Biochemist: The target is a LuxR-family regulatory protein from Streptomyces: MRLVAEGDSLLFPAAVRRLAAGRGNESARRVLERAALTGREREVLRLMAGGLSNAEIAGRLVLGGETVKSHVSSVLAKLGARDRTQAVITAYESGFITPG

The starting design is an 82-residue minibinder: SLKNLTPKQRRRYRQAQRTLEIMRERYLALATSKEARRLITEAYEKAKAELRRRVERNPAAEVPFATAVSLYRSFLLELINQ

Predicted complex (target, then binder):
């Protein structure tokens, strides 16, 4: 109750509650929407979020290793992510993938 | 114990640890008060400890990113609601 009336404390708890509840921040949602991932790229992102290596993804989707590497690189570029962990966090923060 | 993890299990554990680290960095960048930074750090340490316990109990349970995200969010929500 008192946190609702406090300036920085009010703003921080509300923002953190939104993140903790699985609601993505608006920025992450817009990044994912504007990325326009293809159907295959969305599948690759979901498997990346499951913790699968490129080799494991290739086996799961019955693709060549170079093809998966190309898809992963494209997903990273489209999401503006420096590495796969950043991409996966964006996917969770946007609400594209739910933790549980 | 953690030193008996297979290479695949160790990779996934490290992925989960890095996920917690990056989430902490992002949340700290949003924090505007000492109390907010304290809660973010406390939730991080709780999530890190619980992640370790879960991996020690069941190394074969391989959902590292989802587990890390869920743990951190859960501890943050718990602390905010105190």

How does it sit?

Structural biologist: Every structure and outcome here comes from computational prediction, with nothing measured at the bench. On the binder's first helix, Lys8, Arg11 and Arg12 form salt bridges with target Glu56, while Thr19, Ile22 and Arg26 gather around target Ile89. The second helix rests Ala36 on target Phe12. The third sets Phe65 against target Ala49, Gly51, Thr85 and Val88, and its Arg73 hydrogen-bonds to the target backbone at Leu19 and Tyr92.

Biochemist: True or false: I22G+L39M in the binder would favor binding.

Structural biologist: True, by a large predicted margin, making this the best design so far. Binder Ile22 lies against target Thr85, Gln86 and Ile89, whereas glycine only grazes the last two. Binder residue 39 makes little contact either way. The pose shifts: binder Arg18 loses its salt bridge to target Asp83, but binder Arg26 and Tyr27 gain hydrogen bonds to the target's Gln86 backbone and Glu93, respectively. Removing bulk may let the helix settle differently, though neither mutation can take the credit alone.

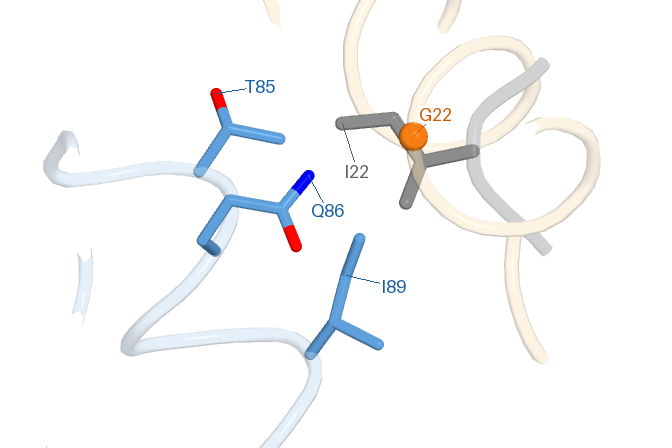
I22G beside target Thr85, Gln86 and Ile89, with the old side chain gray, the new residue orange and target residues blue. These views use one predicted model apiece and draw its polar contacts as dashes; the text counts only contacts that most of the models share.

Biochemist: Briefly: I40L+I80F and binding?

Structural biologist: Predicted to impair it, so neither is kept. Binder Ile40 contacts target Leu11, and leucine loses that contact. Binder Phe80 meets target Pro13 and Val16 just as isoleucine does. The lost hydrophobic packing is a plausible cause.

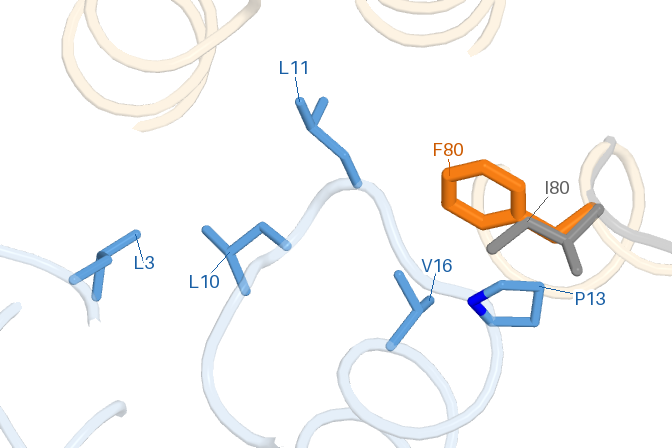
I80F with target Leu11, Pro13 and Val16.

Biochemist: If we introduce R11L+L76V, should we expect the binder to improve?

Structural biologist: No, expect a steep decline. Binder Arg11 pairs with target Glu56 and hydrogen-bonds to the target's Gly51 backbone; leucine can do neither. Binder Val76 finds target Ala20 as the pose shifts, but that apparently cannot compensate.

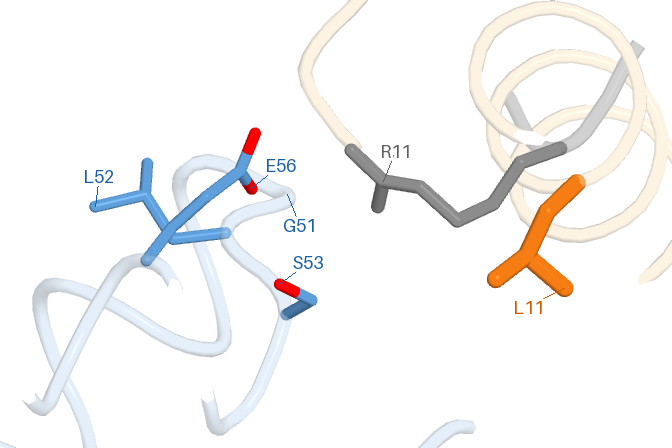
R11L with target Gly51, Leu52, Ser53 and Glu56.

Biochemist: Could G22N+L30D give the binder a tighter hold?

Structural biologist: No, a far looser hold is predicted. The mutant cannot be placed reliably, so there are no new contacts to interpret. Binder Gly22 sits close to target Gln86 and Ile89, where asparagine might crowd. Binder Leu30 has no stable partner, but aspartate could weaken its helix. Both ideas are conjecture.

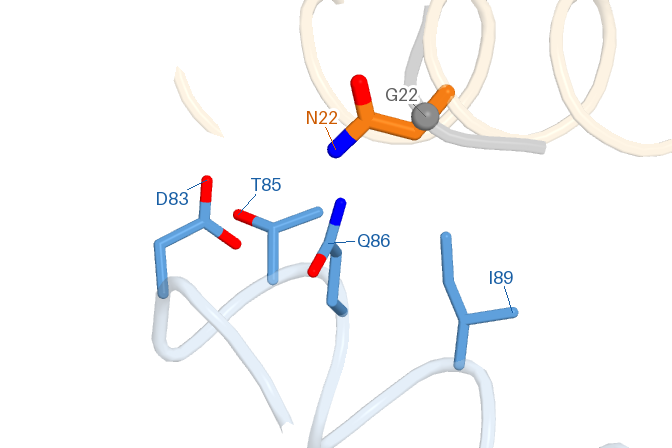
G22N with target Asp83, Thr85, Gln86 and Ile89.

Biochemist: Would ordering V63N give me a better binder than I have now?

Structural biologist: Yes, a better one is predicted, and it becomes the best design so far. In the binder's loop, Val63 only brushes target Gly50. Asparagine settles against it and hydrogen-bonds to the target's Tyr92 and Ala49 backbone. An amide seems to suit this polar edge, where valine has no bonding groups to offer. The pose also shifts, bringing binder Tyr27 onto target Leu19 and binder Met39 onto target Phe12.

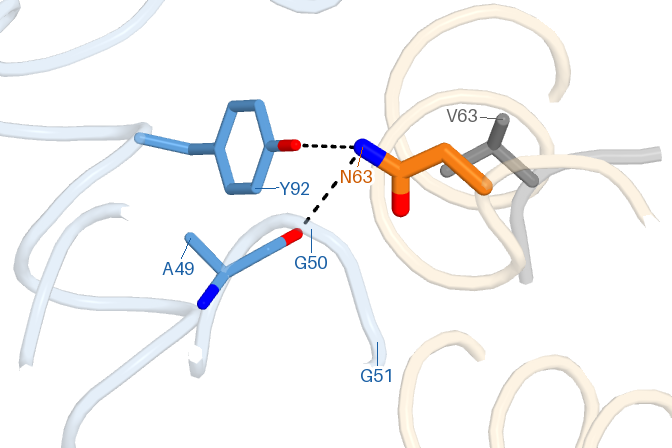
V63N with target Ala49, Gly50, Gly51 and Tyr92.

Biochemist: Does M39L+F65I disrupt the binder's association with the target?

Structural biologist: No, predicted association improves, and both mutations join the best design so far. Binder residue 39 returns to leucine and stays on target Phe12. Binder Phe65 spans target Ala49, Gly51, Val88 and Tyr92; isoleucine keeps only Tyr92, while binder Gln15 now reaches target Gly51. The smaller side chain may ease the fit, though its effect is not isolated.

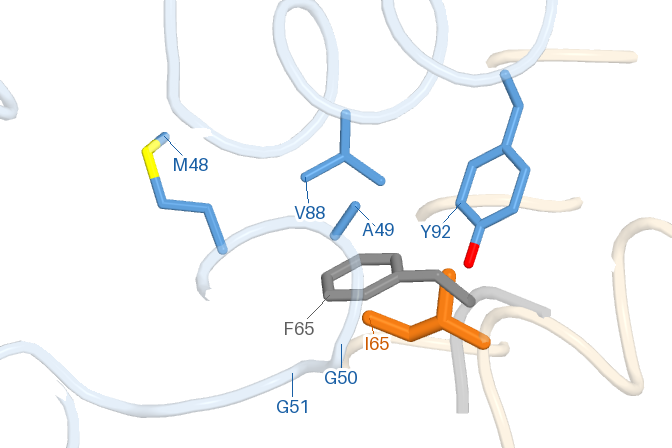
F65I with target Ala49, Gly51, Val88 and Tyr92.

Biochemist: True or false: relative to that design, M23K+A36S would favor binding.

Structural biologist: False; it is predicted to disfavor binding strongly. Binder Met23 and Ala36 lie on target Ile89 and Phe12, respectively. The mutant docks differently, its Lys23 meeting target Phe12 and Glu93, and its Ser36 hydrogen-bonding to target Asp83. Polar groups at two hydrophobic contacts probably undermine the earlier arrangement.

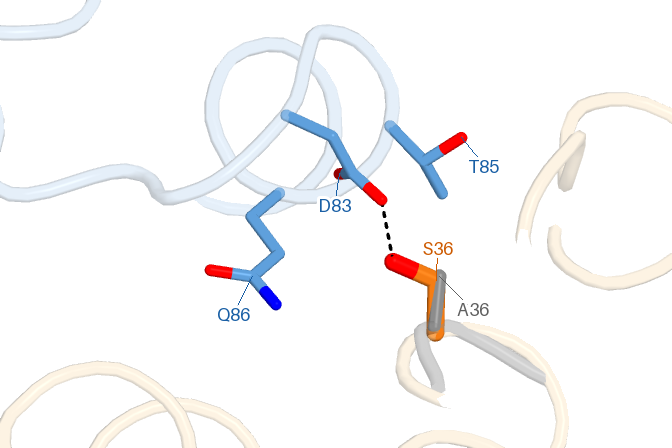
A36S with target Asp83, Thr85 and Gln86, the old binder laid onto the new pose.

Biochemist: In brief, what does R26P+Y27L do to binding?

Structural biologist: Impairs it, by prediction. Binder Arg26 hydrogen-bonds to target Gln86 and Thr90 and leans on target Ile89. Proline gives all that up and may distort the helix. Binder residue 27 also trades target Leu19 for Val16, so the blame may be shared.

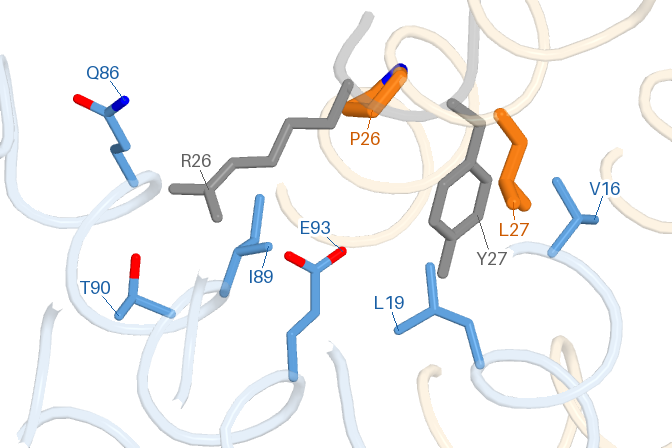
R26P+Y27L with target Val16, Leu19, Gln86, Ile89 and Thr90.

Biochemist: Should we expect an improvement from R12T?

Structural biologist: No, expect no meaningful change, so the binder keeps Arg12. Threonine gives up the salt bridge to target Glu56 and the hydrogen bond to the target's Gly51 backbone. Perhaps binder Lys8 and Arg11 already satisfy that acidic patch.

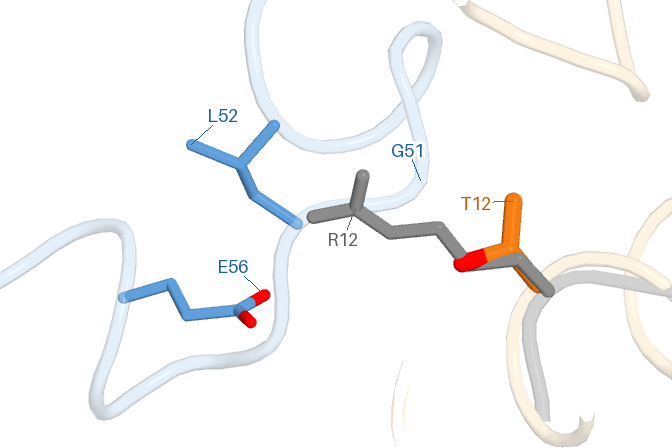
R12T with target Gly51, Leu52 and Glu56.

Biochemist: Could R12M+Y27R tighten the hold?

Structural biologist: No, the modelled hold stays similar, and neither is kept. Binder Met12 rests on target Gly51 without arginine's polar bonds, and binder Arg27 only skims target Leu19, which tyrosine covers. Neither original side chain looks essential here.

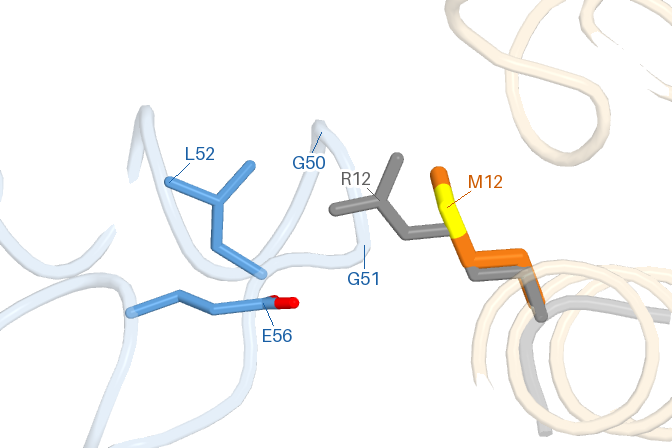
R12M with target Gly50, Gly51, Leu52 and Glu56.

Biochemist: Would I get a better binder by ordering T19I+T32S?

Structural biologist: No, an equivalent one is predicted, so the design stays as it is. Binder Thr19 hardly reaches the target, while isoleucine nestles against target Thr85, Val88 and Ile89. Binder residue 32, in a loop, has no lasting contact either way. The contacts do not explain why the added packing brings no gain.

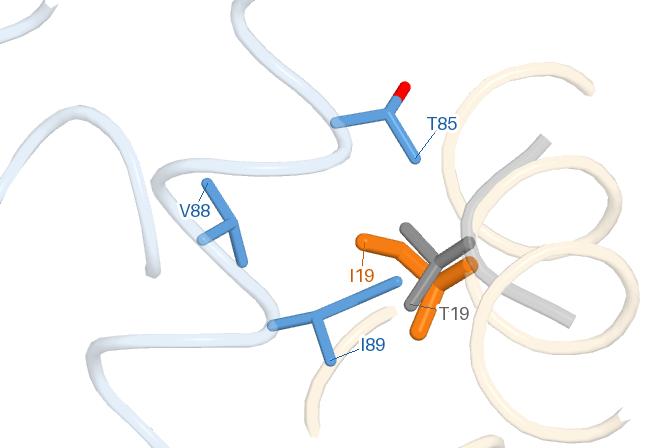
T19I with target Thr85, Val88 and Ile89.

Biochemist: Does Y27L+N63W disrupt association?

Structural biologist: Yes, severely, in the prediction. Binder Leu27 retains tyrosine's contact with target Leu19, but binder Trp63 scarcely meets target Gly50, where asparagine sits snugly. A bulky ring may fit poorly against that backbone. Still, Y27L appears in another weaker mutant, so it cannot be cleared.

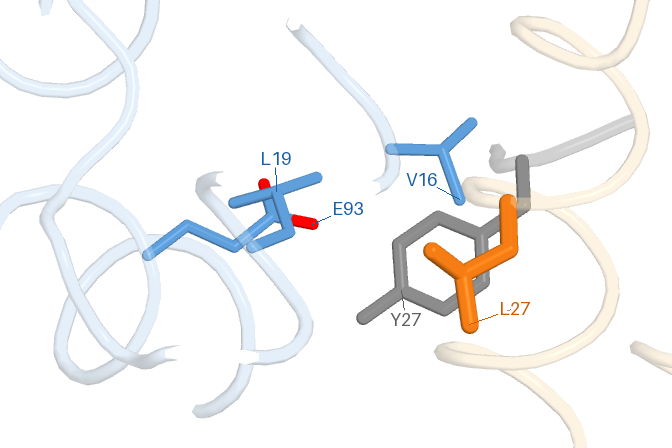
Y27L with target Val16, Leu19 and Glu93.

Biochemist: True or false: Q15N+R52E would favor binding.

Structural biologist: False; predicted binding is essentially unaffected, and neither is carried forward. Shortening binder Gln15 loosens its contact with target Gly51, apparently at little cost. Binder residue 52 has no steady partner on the target with either charge.

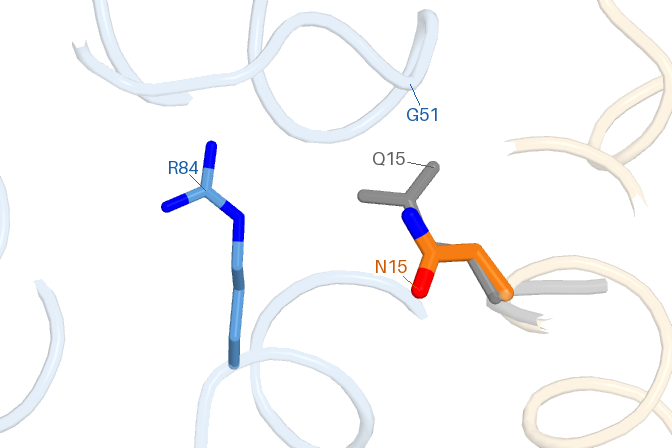
Q15N with target Gly51 and Arg84.

Biochemist: Briefly: R12L+E25W and binding?

Structural biologist: No real effect is predicted, so neither is adopted. Binder Leu12 touches target Gly51 but cannot pair with target Glu56, and replacing binder Glu25 removes a salt bridge to target Arg82. These bridges may be dispensable, or new contacts, such as binder Ala66 on target Tyr92, may offset them.

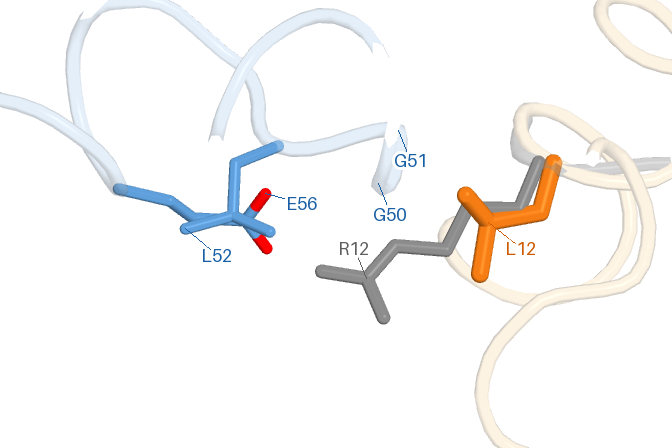
R12L with target Gly50, Gly51, Leu52 and Glu56.

Biochemist: If we introduce R26F+L77M, should the binder improve?

Structural biologist: No, expect a decline. Binder Phe26 lies against target Glu93 and cannot make arginine's hydrogen bonds to target Gln86 and Thr90. Binder Met77 keeps leucine's contact with target Ala20 and adds target Arg17. Losing the binder's arginine is the likelier cause, consistent with the proline mutant.

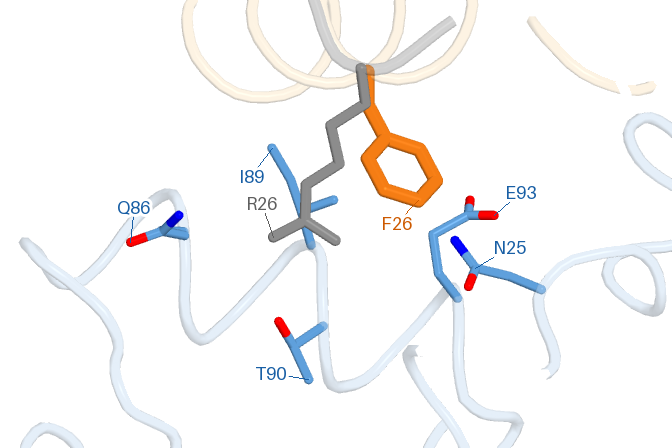
R26F with target Gln86, Ile89, Thr90 and Glu93.

Biochemist: Could M23E+R73Y give a tighter hold on the target?

Structural biologist: No, the computed hold is far looser, and no trustworthy placement emerges. Glutamate puts a charge where binder Met23 meets hydrophobic target Ile89. Tyrosine is unlikely to reproduce binder Arg73's bonds to the target backbone at Leu19 and Tyr92. Either could be responsible.

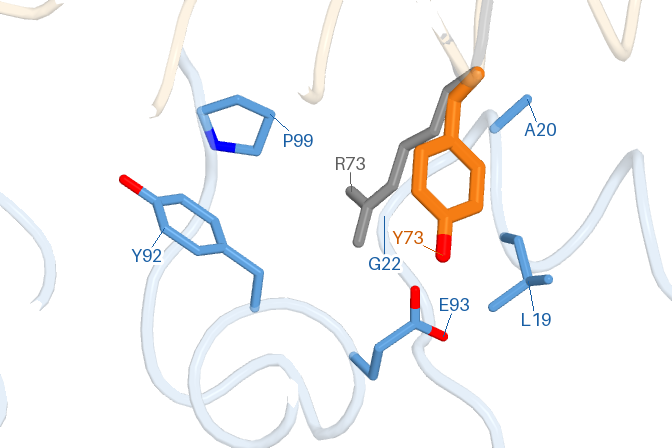
R73Y with target Leu19, Ala20 and Tyr92, the mutant laid onto the earlier design's pose.

Biochemist: Would ordering Q15D+A66G give me a better binder?

Structural biologist: No, expect an equivalent one; neither mutation is kept. Binder residue 15 eases off target Gly51, and binder Gly66 largely loses alanine's contact with target Pro99. Binder Asn63 regains a hydrogen bond to target Tyr92, absent in the best design so far, which may balance those losses.

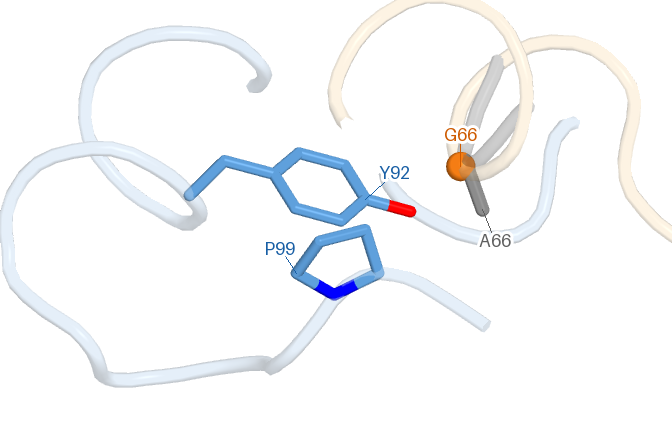
A66G with target Tyr92 and Pro99.

Biochemist: Which design ranks highest overall?

Structural biologist: The one carrying I22G+V63N+F65I, predicted to bind far better than the start, with a confidently modelled interface: SLKNLTPKQRRRYRQAQRTLEGMRERYLALATSKEARRLITEAYEKAKAELRRRVERNPAAENPIATAVSLYRSFLLELINQ

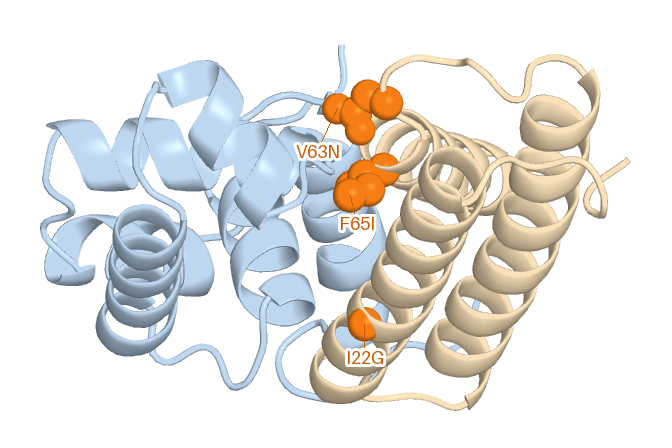
The whole final complex, with the target pale blue, the binder pale orange and the changes I22G+V63N+F65I as orange spheres.

Biochemist: What does this target want from a binder?

Structural biologist: The predictions favor arginines at binder positions 26 and 73, the first bonding to target Gln86 and Thr90, the second to the target backbone at Leu19 and Tyr92. They favor hydrophobic cover too: binder Met23 on target Ile89, binder Ala36, Leu39, Ile40 and Ile80 around target Phe12, and binder Ile65 and Val69 on target Tyr92. Positive charge facing target Glu56 appears useful, with binder Arg11 seemingly more important than the replaceable Arg12.

Asparagine at binder position 63 is the only gain tied to a single mutation; glycine at 22 and isoleucine at 65 are favored as parts of pairs. Binder positions 12, 15, 19, 25 and 66 tolerate the changes tried. On the evidence of paired mutations, the predictions argue against charge at 23, a bulky ring at 63, asparagine at 22 with aspartate at 30, and replacing the binder's arginines at 11, 26 or 73.